Client: Two sequences to start. The target is a bacterial molybdenum cofactor carrier: MPRGKVKIVSGGQTGVDRAALHAAREVGLAIGGWCPKGRLAEDGVIPPDLPLQETDSEDYAVRTEKNVLDSDGTLVISEGPLQGGTELTVKLALRHGKPLTVVNIASPPDVAALTRWVRDHGIRVLNVAGPRESSRPGIYAAARRYLREVFRRLSETPKE
The starting binder is a nanobody, numbered sequentially along the chain: QVQLQESGGGLVQAGESLRLSCAASGGTSNILIMGWFRQAPGKEREFVASIIWVVDIKYAMDFVKGRFTISRDNSKNTLYLQMNSLKPEDTAVYYCAAGLYVSRTPSEDTYQYWGQGTQVTVSS

Computed backbone of the complex, before any changes:
Amino acid sequence: MPRGKVKIVSGGQTGVDRAALHAAREVGLAIGGWCPKGRLAEDGVIPPDLPLQETDSEDYAVRTEKNVLDSDGTLVISEGPLQGGTELTVKLALRHGKPLTVVNIASPPDVAALTRWVRDHGIRVLNVAGPRESSRPGIYAAARRYLREVFRRLSETPKE
Amino acid sequence: QVQLQESGGGLVQAGESLRLSCAASGGTSNILIMGWFRQAPGKEREFVASIIWVVDIKYAMDFVKGRFTISRDNSKNTLYLQMNSLKPEDTAVYYCAAGLYVSRTPSEDTYQYWGQGTQVTVSS
Repeated sequence: MPRGKVKIVSGGQTGVDRAALHAAREVGLAIGGWCPKGRLAEDGVIPPDLPLQETDSEDYAVRTEKNVLDSDGTLVISEGPLQGGTELTVKLALRHGKPLTVVNIASPPDVAALTRWVRDHGIRVLNVAGPRESSRPGIYAAARRYLREVFRRLSETPKE
Repeated sequence: QVQLQESGGGLVQAGESLRLSCAASGGTSNILIMGWFRQAPGKEREFVASIIWVVDIKYAMDFVKGRFTISRDNSKNTLYLQMNSLKPEDTAVYYCAAGLYVSRTPSEDTYQYWGQGTQVTVSS
């Protein structure tokens, strides 16, 4: 696309993963990502309208690494200490030398600062990760709200 | 606005130790990485060591490995650099830095906030 729109990818899990895909689609950004074999998530089979590719493995860790590797950078949304798949995502991004930022959703950075980070690092495919809904109840709604504003700004032509 | 204040520098003899501290204040909730840089007179500022604040993963340059240890105290928002077996070539102003993200390679561009520096002088 002539405007360099960003594609948003995630693992399709409840919580932050799902919020990212929904927020991105709402504002017209392309979406995708890797999910486990069988389209596994804690709430069952990931809805087929989400255009995710399956890995050969049911192991969440396999698709987590693929999403880090197949993206230009990773945004982690969190609240509280990093655990489980979210912690793994951070470690994989560091291991592979990929751009990484971690947002505390309880006190998130200004939307302009985050969009500047994406643009300054030439991120065309942004991987988004964070806790599943059961681990942090309410995280889906909070993440979707914040991410909708971020992604709306990323879908616009840079003004300054 | 994150503010960083270094302390613990001074004059020591070769072979001795120093511990540098860096207190972070202000809007610290999104700090991802903190680190130490140093600048000797007439030289470019160089990376020494860093810690990924949220996962306690540490990086250090080869020239200080085994001698310098980076650590943190989350309850005080304080970064430390324990410097053992100091050599005259370690003489420099040491800067604390904090960043909101990690790039593909460690560089000064990763860090958005900087302290004023603390002098370390190692005499032979």
Which part of the target does it sit on, and with what?

Consultant: First, a caution: every structure and outcome we discuss is computed, and no assay stands behind any of it. In the model, the nanobody covers a largely greasy patch of the target: L94 and V90 on a helix, L100 and V102 on a strand, and L82 in a loop. Polar and aromatic groups surround it, including K91, N104, S107, W117 and H121. Binder CDR1 brings S29, N30 and L32; CDR2 brings I52, V54, V55 and I57; CDR3 brings L100 to R104. Both chains have an L100 and a V102, so I'll say whose is whose.

Client: The first step is L100G/V102A, two edits in binder CDR3. What happens?

Consultant: It is predicted to bind worse, so the start remains the best design so far. Binder L100 makes a backbone H-bond to target T101, while binder V102 lies against target L94 and pairs backbone to backbone with target L100. With the edits, neither residue has a reliable modelled position. Both side chains shrink, which probably leaves less greasy surface for the target, but the pair can't be separated.

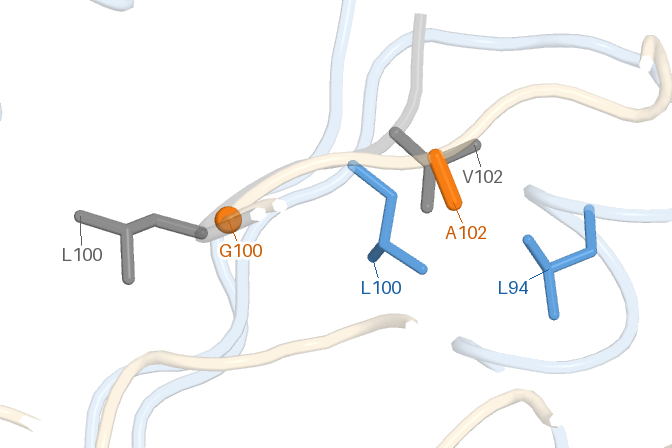
Close-up of binder edits L100G and V102A near target L94 and L100, with old side chains gray, new ones orange and target residues blue. These views use one predicted model apiece and draw its polar contacts as dashes; the description keeps to bonds found in a majority of the models.

Client: And S103E, also in CDR3, facing target H121?

Consultant: This is predicted to bind worse, and the edit is dropped. S103 H-bonds to target H121; E103 keeps that bond and adds packing against the same histidine. The local contacts therefore don't explain the result. Elsewhere, binder N30 loses its H-bond to the backbone of target N104 and binder I57 loses K91, which may contribute.

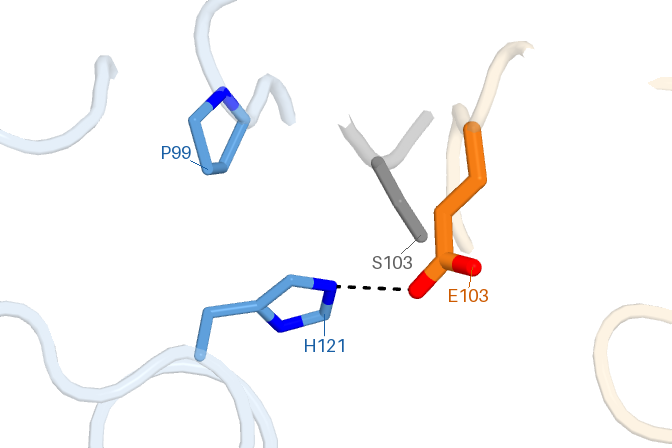
Close-up of binder edit S103E with target P99 and H121.

Client: Now CDR2. What does I52T do?

Consultant: On its own, it is predicted to bind worse, so I52 stays. Isoleucine rests on target L94, whereas threonine has no dependable placement there. Threonine is smaller and more polar, likely a poorer partner for a leucine.

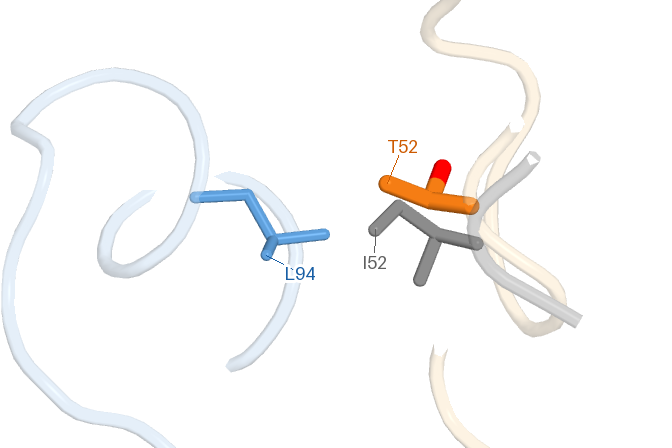
Close-up of binder edit I52T with target L94.

Client: Back in CDR3, L100R/Y101T changes two neighbors. Better or worse?

Consultant: Worse, by prediction, and the best design so far is unchanged. Binder Y101 touches target T101, W117 and H121, next to the backbone H-bond from binder L100. The model can't place either replacement with confidence. Threonine has no aromatic ring to offer W117 and H121, a plausible part of the loss, though the arginine may matter too.

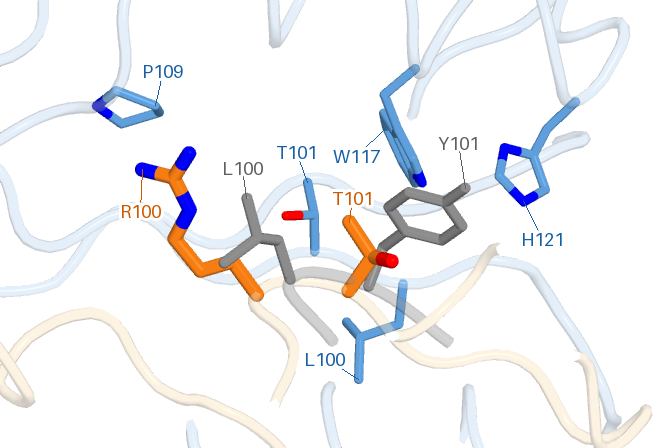
Close-up of binder edits L100R and Y101T with target L100, T101, P109, W117 and H121.

Client: The next step spreads four edits over all three loops: N30T/V54L/L100F/S103D. How does it fare?

Consultant: The combination is predicted to bind worse and isn't kept. The N30 side chain H-bonds to the backbone of target N104 and S107, V54 covers L82, L100 bonds through its backbone to T101, and S103 bonds to H121. None of the four new residues is placed clearly. Threonine is shorter than asparagine and lacks its amide, so it may not replace those H-bonds, but blame can't be assigned among four edits.

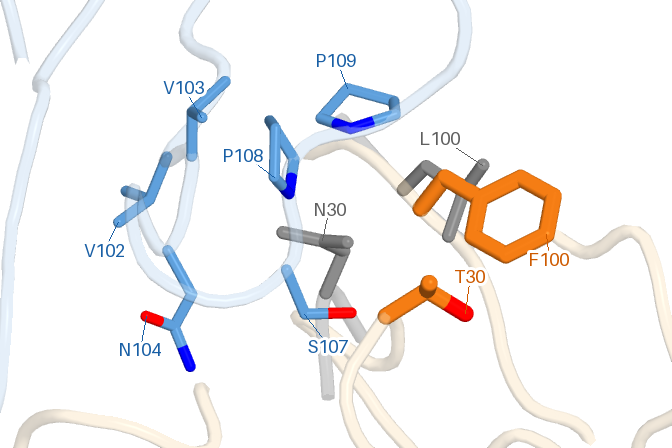
Close-up of binder edits N30T and L100F with target V102, V103, N104, S107, P108 and P109.

Client: What about L32F in CDR1, a larger greasy side chain?

Consultant: It is predicted to bind worse, so L32 is retained. Leucine packs against target L100 and V102; phenylalanine's position there is uncertain. The bulkier ring may simply suit that spot less well.

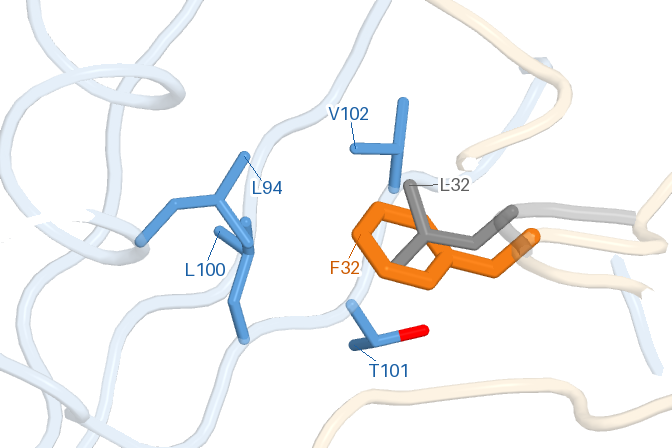
Close-up of binder edit L32F with target L94, L100, T101 and V102.

Client: And V54H in CDR2?

Consultant: Again the prediction is worse binding, and V54 remains. Valine sits on target L82, a contact the model no longer shows clearly with histidine. A more polar ring is probably a poor match for leucine.

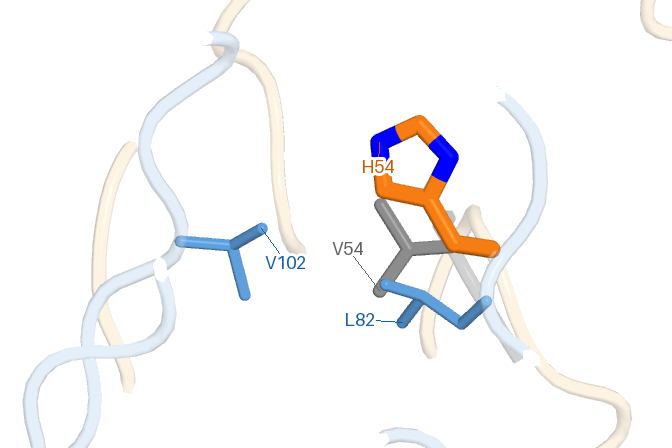
Close-up of binder edit V54H with target L82 and V102.

Client: Suppose V102Y puts an aromatic residue in the middle of CDR3. What then?

Consultant: It is predicted to bind better and becomes the best design so far. Y102 keeps both the packing on target L94 and the backbone pairing with target L100. Binder S29 gains contact with N104, while I57 loses K91. Tyrosine's larger surface may cover L94 more fully.

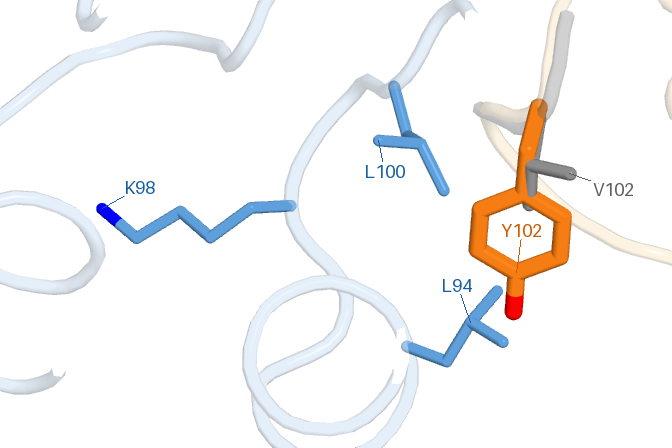
Close-up of binder edit V102Y with target L94, K98 and L100.

Client: With Y102 in place, how does L32F/S103T do?

Consultant: Far worse, by prediction, so neither edit is carried forward. F32 is now placed, touching target L100 and V102 just as leucine does. T103 packs on H121 instead of H-bonding to it, and binder V54 gains target V102. Losing the H-bond may hurt, but these contacts don't explain so large a drop.

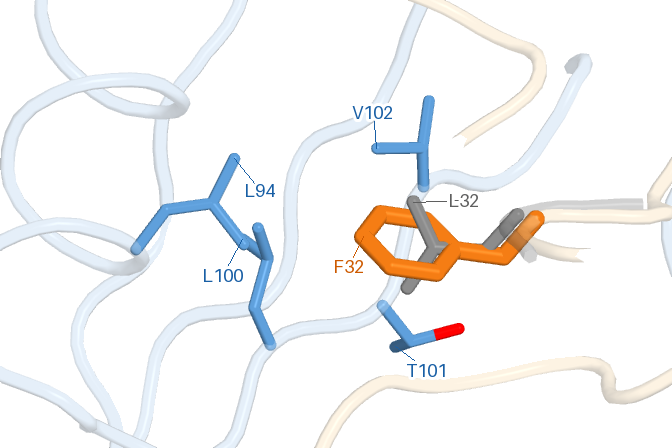
Close-up of binder edit L32F with target L94, L100, T101 and V102.

Client: S29E/Y59L pairs a CDR1 edit with one at the edge of CDR2. Does it help?

Consultant: No, it is predicted to bind worse, and both edits are dropped. E29 still reaches target N104 and adds S107. Y59 makes only slight contact with L94, and L59 has no stable contact at all. That small loss hardly accounts for the result, and the edits weren't tested apart.

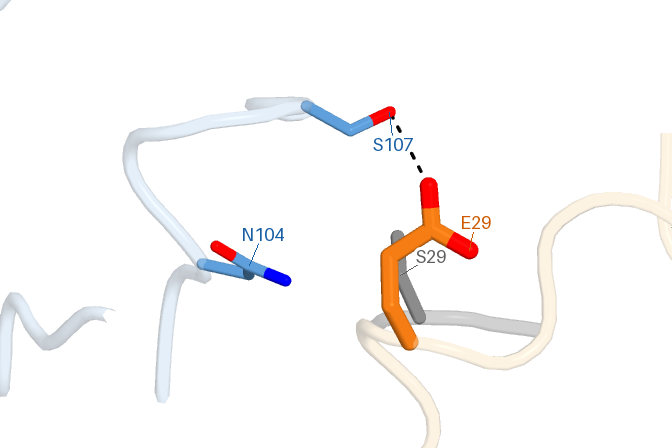
Close-up of binder edit S29E with target N104 and S107.

Client: Next is I52K/Y102F, two positions that both face target L94. What is the outcome?

Consultant: The pair is predicted to bind far worse, so I52 and Y102 stay. Both original residues pack on L94, and neither replacement has a trustworthy position. A charged lysine likely suits a greasy leucine badly, but this step alone can't clear or convict Y102F.

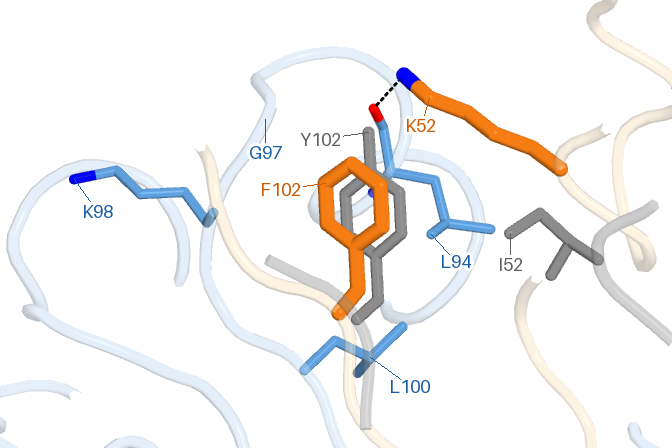
Close-up of binder edits I52K and Y102F with target L94, G97, K98 and L100.

Client: And if Y102F comes with L100F instead?

Consultant: That is predicted to bind better, and it becomes the best design so far. F100 keeps the backbone H-bond to target T101. F102 keeps L94 and the backbone pairing with target L100, and adds packing on G97. Phenylalanine is greasier than tyrosine, which may suit L94, though the gain belongs to the pair as tested.

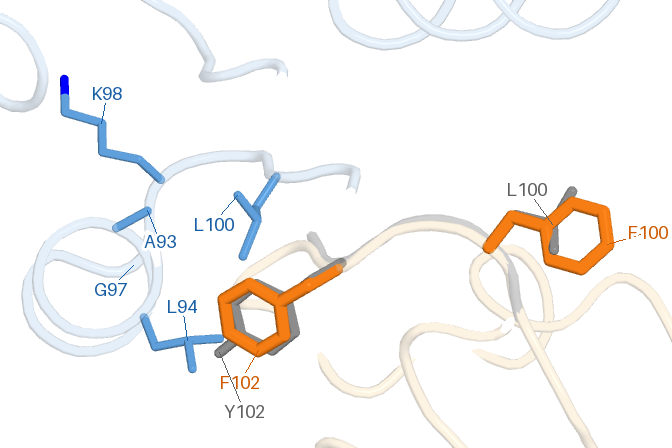
Close-up of binder edits L100F and Y102F with target A93, L94, G97, K98 and L100.

Client: From there, V55I/F102V enlarges one side chain and shrinks another. Which way does it go?

Consultant: It is predicted to bind worse, so V55 and F102 stay. I55 holds the same contact with target V90. V102 keeps L94 and the backbone pairing but gives up G97, which binder R104 loses as well. The smaller valine probably covers less surface, though the step doesn't isolate it.

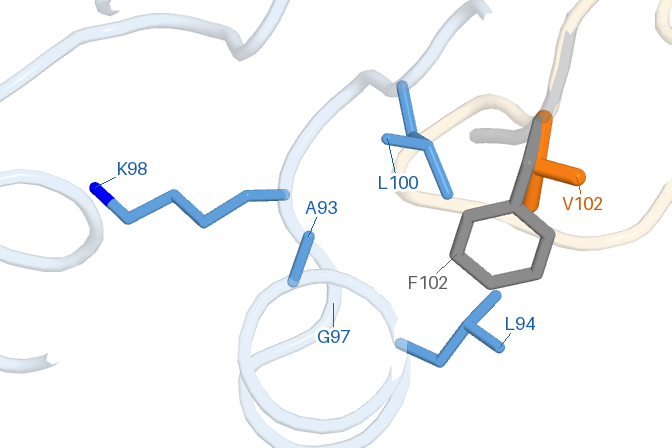
Close-up of binder edit F102V with target A93, L94, G97, K98 and L100.

Client: Four CDR3 edits now: Y101W/F102V/S103T/P106S. Does the set improve matters?

Consultant: Yes, it is predicted to bind better, and all four edits carry into the best design so far. W101 keeps target W117 and H121. V102 holds L94 and its backbone pairing, though contact with G97 is lost there and at R104. T103 only grazes G97, P99 and H121, and position 106 has no steady contact before or after. Tryptophan's larger aromatic surface may offset the losses, but no variant isolates it.

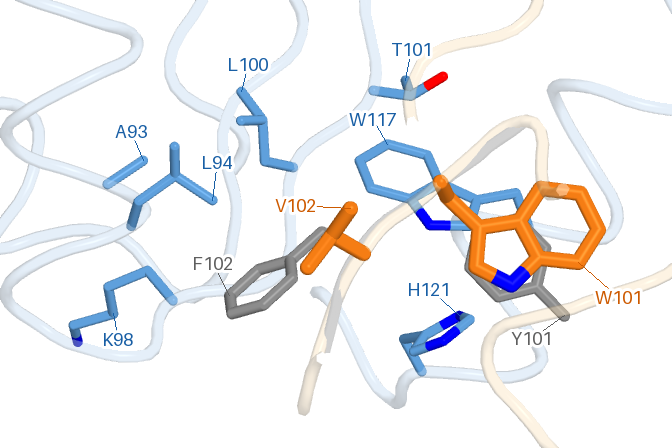
Close-up of binder edits Y101W and F102V with target A93, L94, K98, L100, T101, W117 and H121.

Client: What does I57L/Y59P do in CDR2?

Consultant: It is predicted to bind far worse, and the best design so far stands. I57 packs on target K91, while L57 only skims K91 and L94. P59 loses Y59's slight touch on L94, and V55 gains L82. Weaker cover over K91 may contribute, but the contacts don't account for the size of the fall.

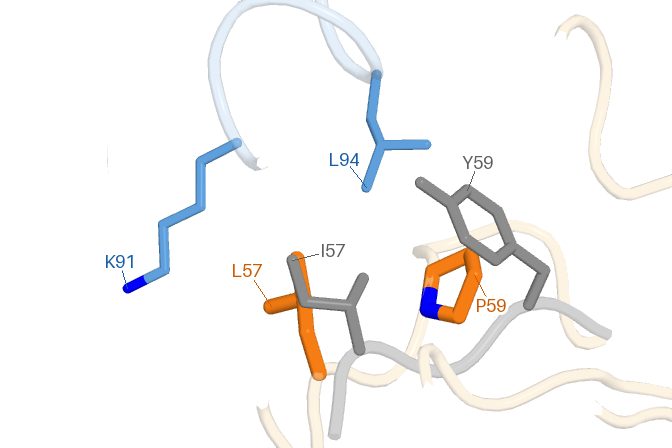
Close-up of binder edits I57L and Y59P with target K91 and L94.

Client: And V55I/T105V?

Consultant: Binding is predicted to be about the same, so the design isn't updated. I55 keeps target V90 and adds L82; residue 105 has no steady contact either way. The extra greasy contact seems to bring no clear benefit.

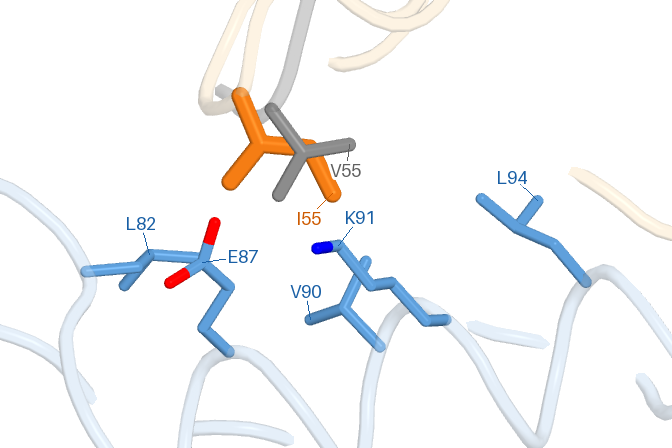
Close-up of binder edit V55I with target L82, E87, V90, K91 and L94.

Client: So which design ends up best overall?

Consultant: The one with L100F/Y101W/S103T/P106S relative to the start, with V102 back to its original valine. It is predicted to bind far better than the starting design, and its interface is modelled with confidence.

The final binder: QVQLQESGGGLVQAGESLRLSCAASGGTSNILIMGWFRQAPGKEREFVASIIWVVDIKYAMDFVKGRFTISRDNSKNTLYLQMNSLKPEDTAVYYCAAGFWVTRTSSEDTYQYWGQGTQVTVSS

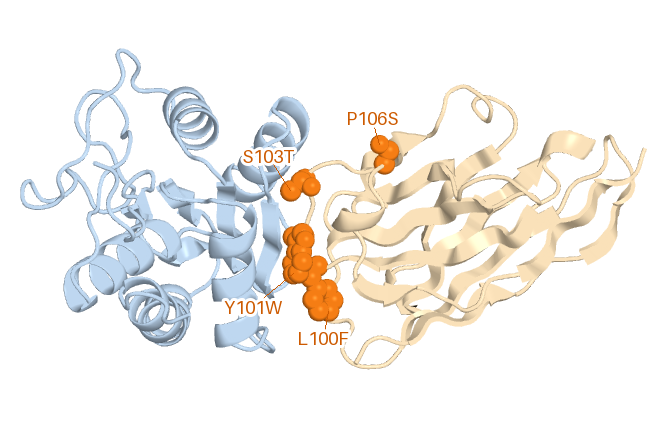
The whole final complex, with the target pale blue, the binder pale orange and the side chains that differ from the start shown as orange spheres.

Client: What, then, does this target want from a binder?

Consultant: The predictions favor a greasy core edged with specific polar and aromatic contacts. At binder position 52, keep isoleucine on target L94: threonine alone is worse, and lysine appears in a far worse pair. At 54, valine suits L82 better than histidine. At 32, leucine on target L100 and V102 is favored over phenylalanine. At 55, valine or isoleucine both keep V90, with no clear gain from the larger one.

In CDR3, preserve the backbone H-bonds from residue 100 to target T101 and between residue 102 and target L100. Phenylalanine at 100 belongs to the best design, though its own effect is unproven. Position 101 favors an aromatic residue beside W117 and H121. Position 102 wants a greasy or aromatic side chain on L94, but the choice among valine, tyrosine and phenylalanine depends on its neighbors.

Keep N30 for its H-bonds to N104 and S107, and I57 over K91; their replacements were tested only in combinations, so that advice is softer. Avoid glutamate at 103, and don't assume an added contact means better predicted binding.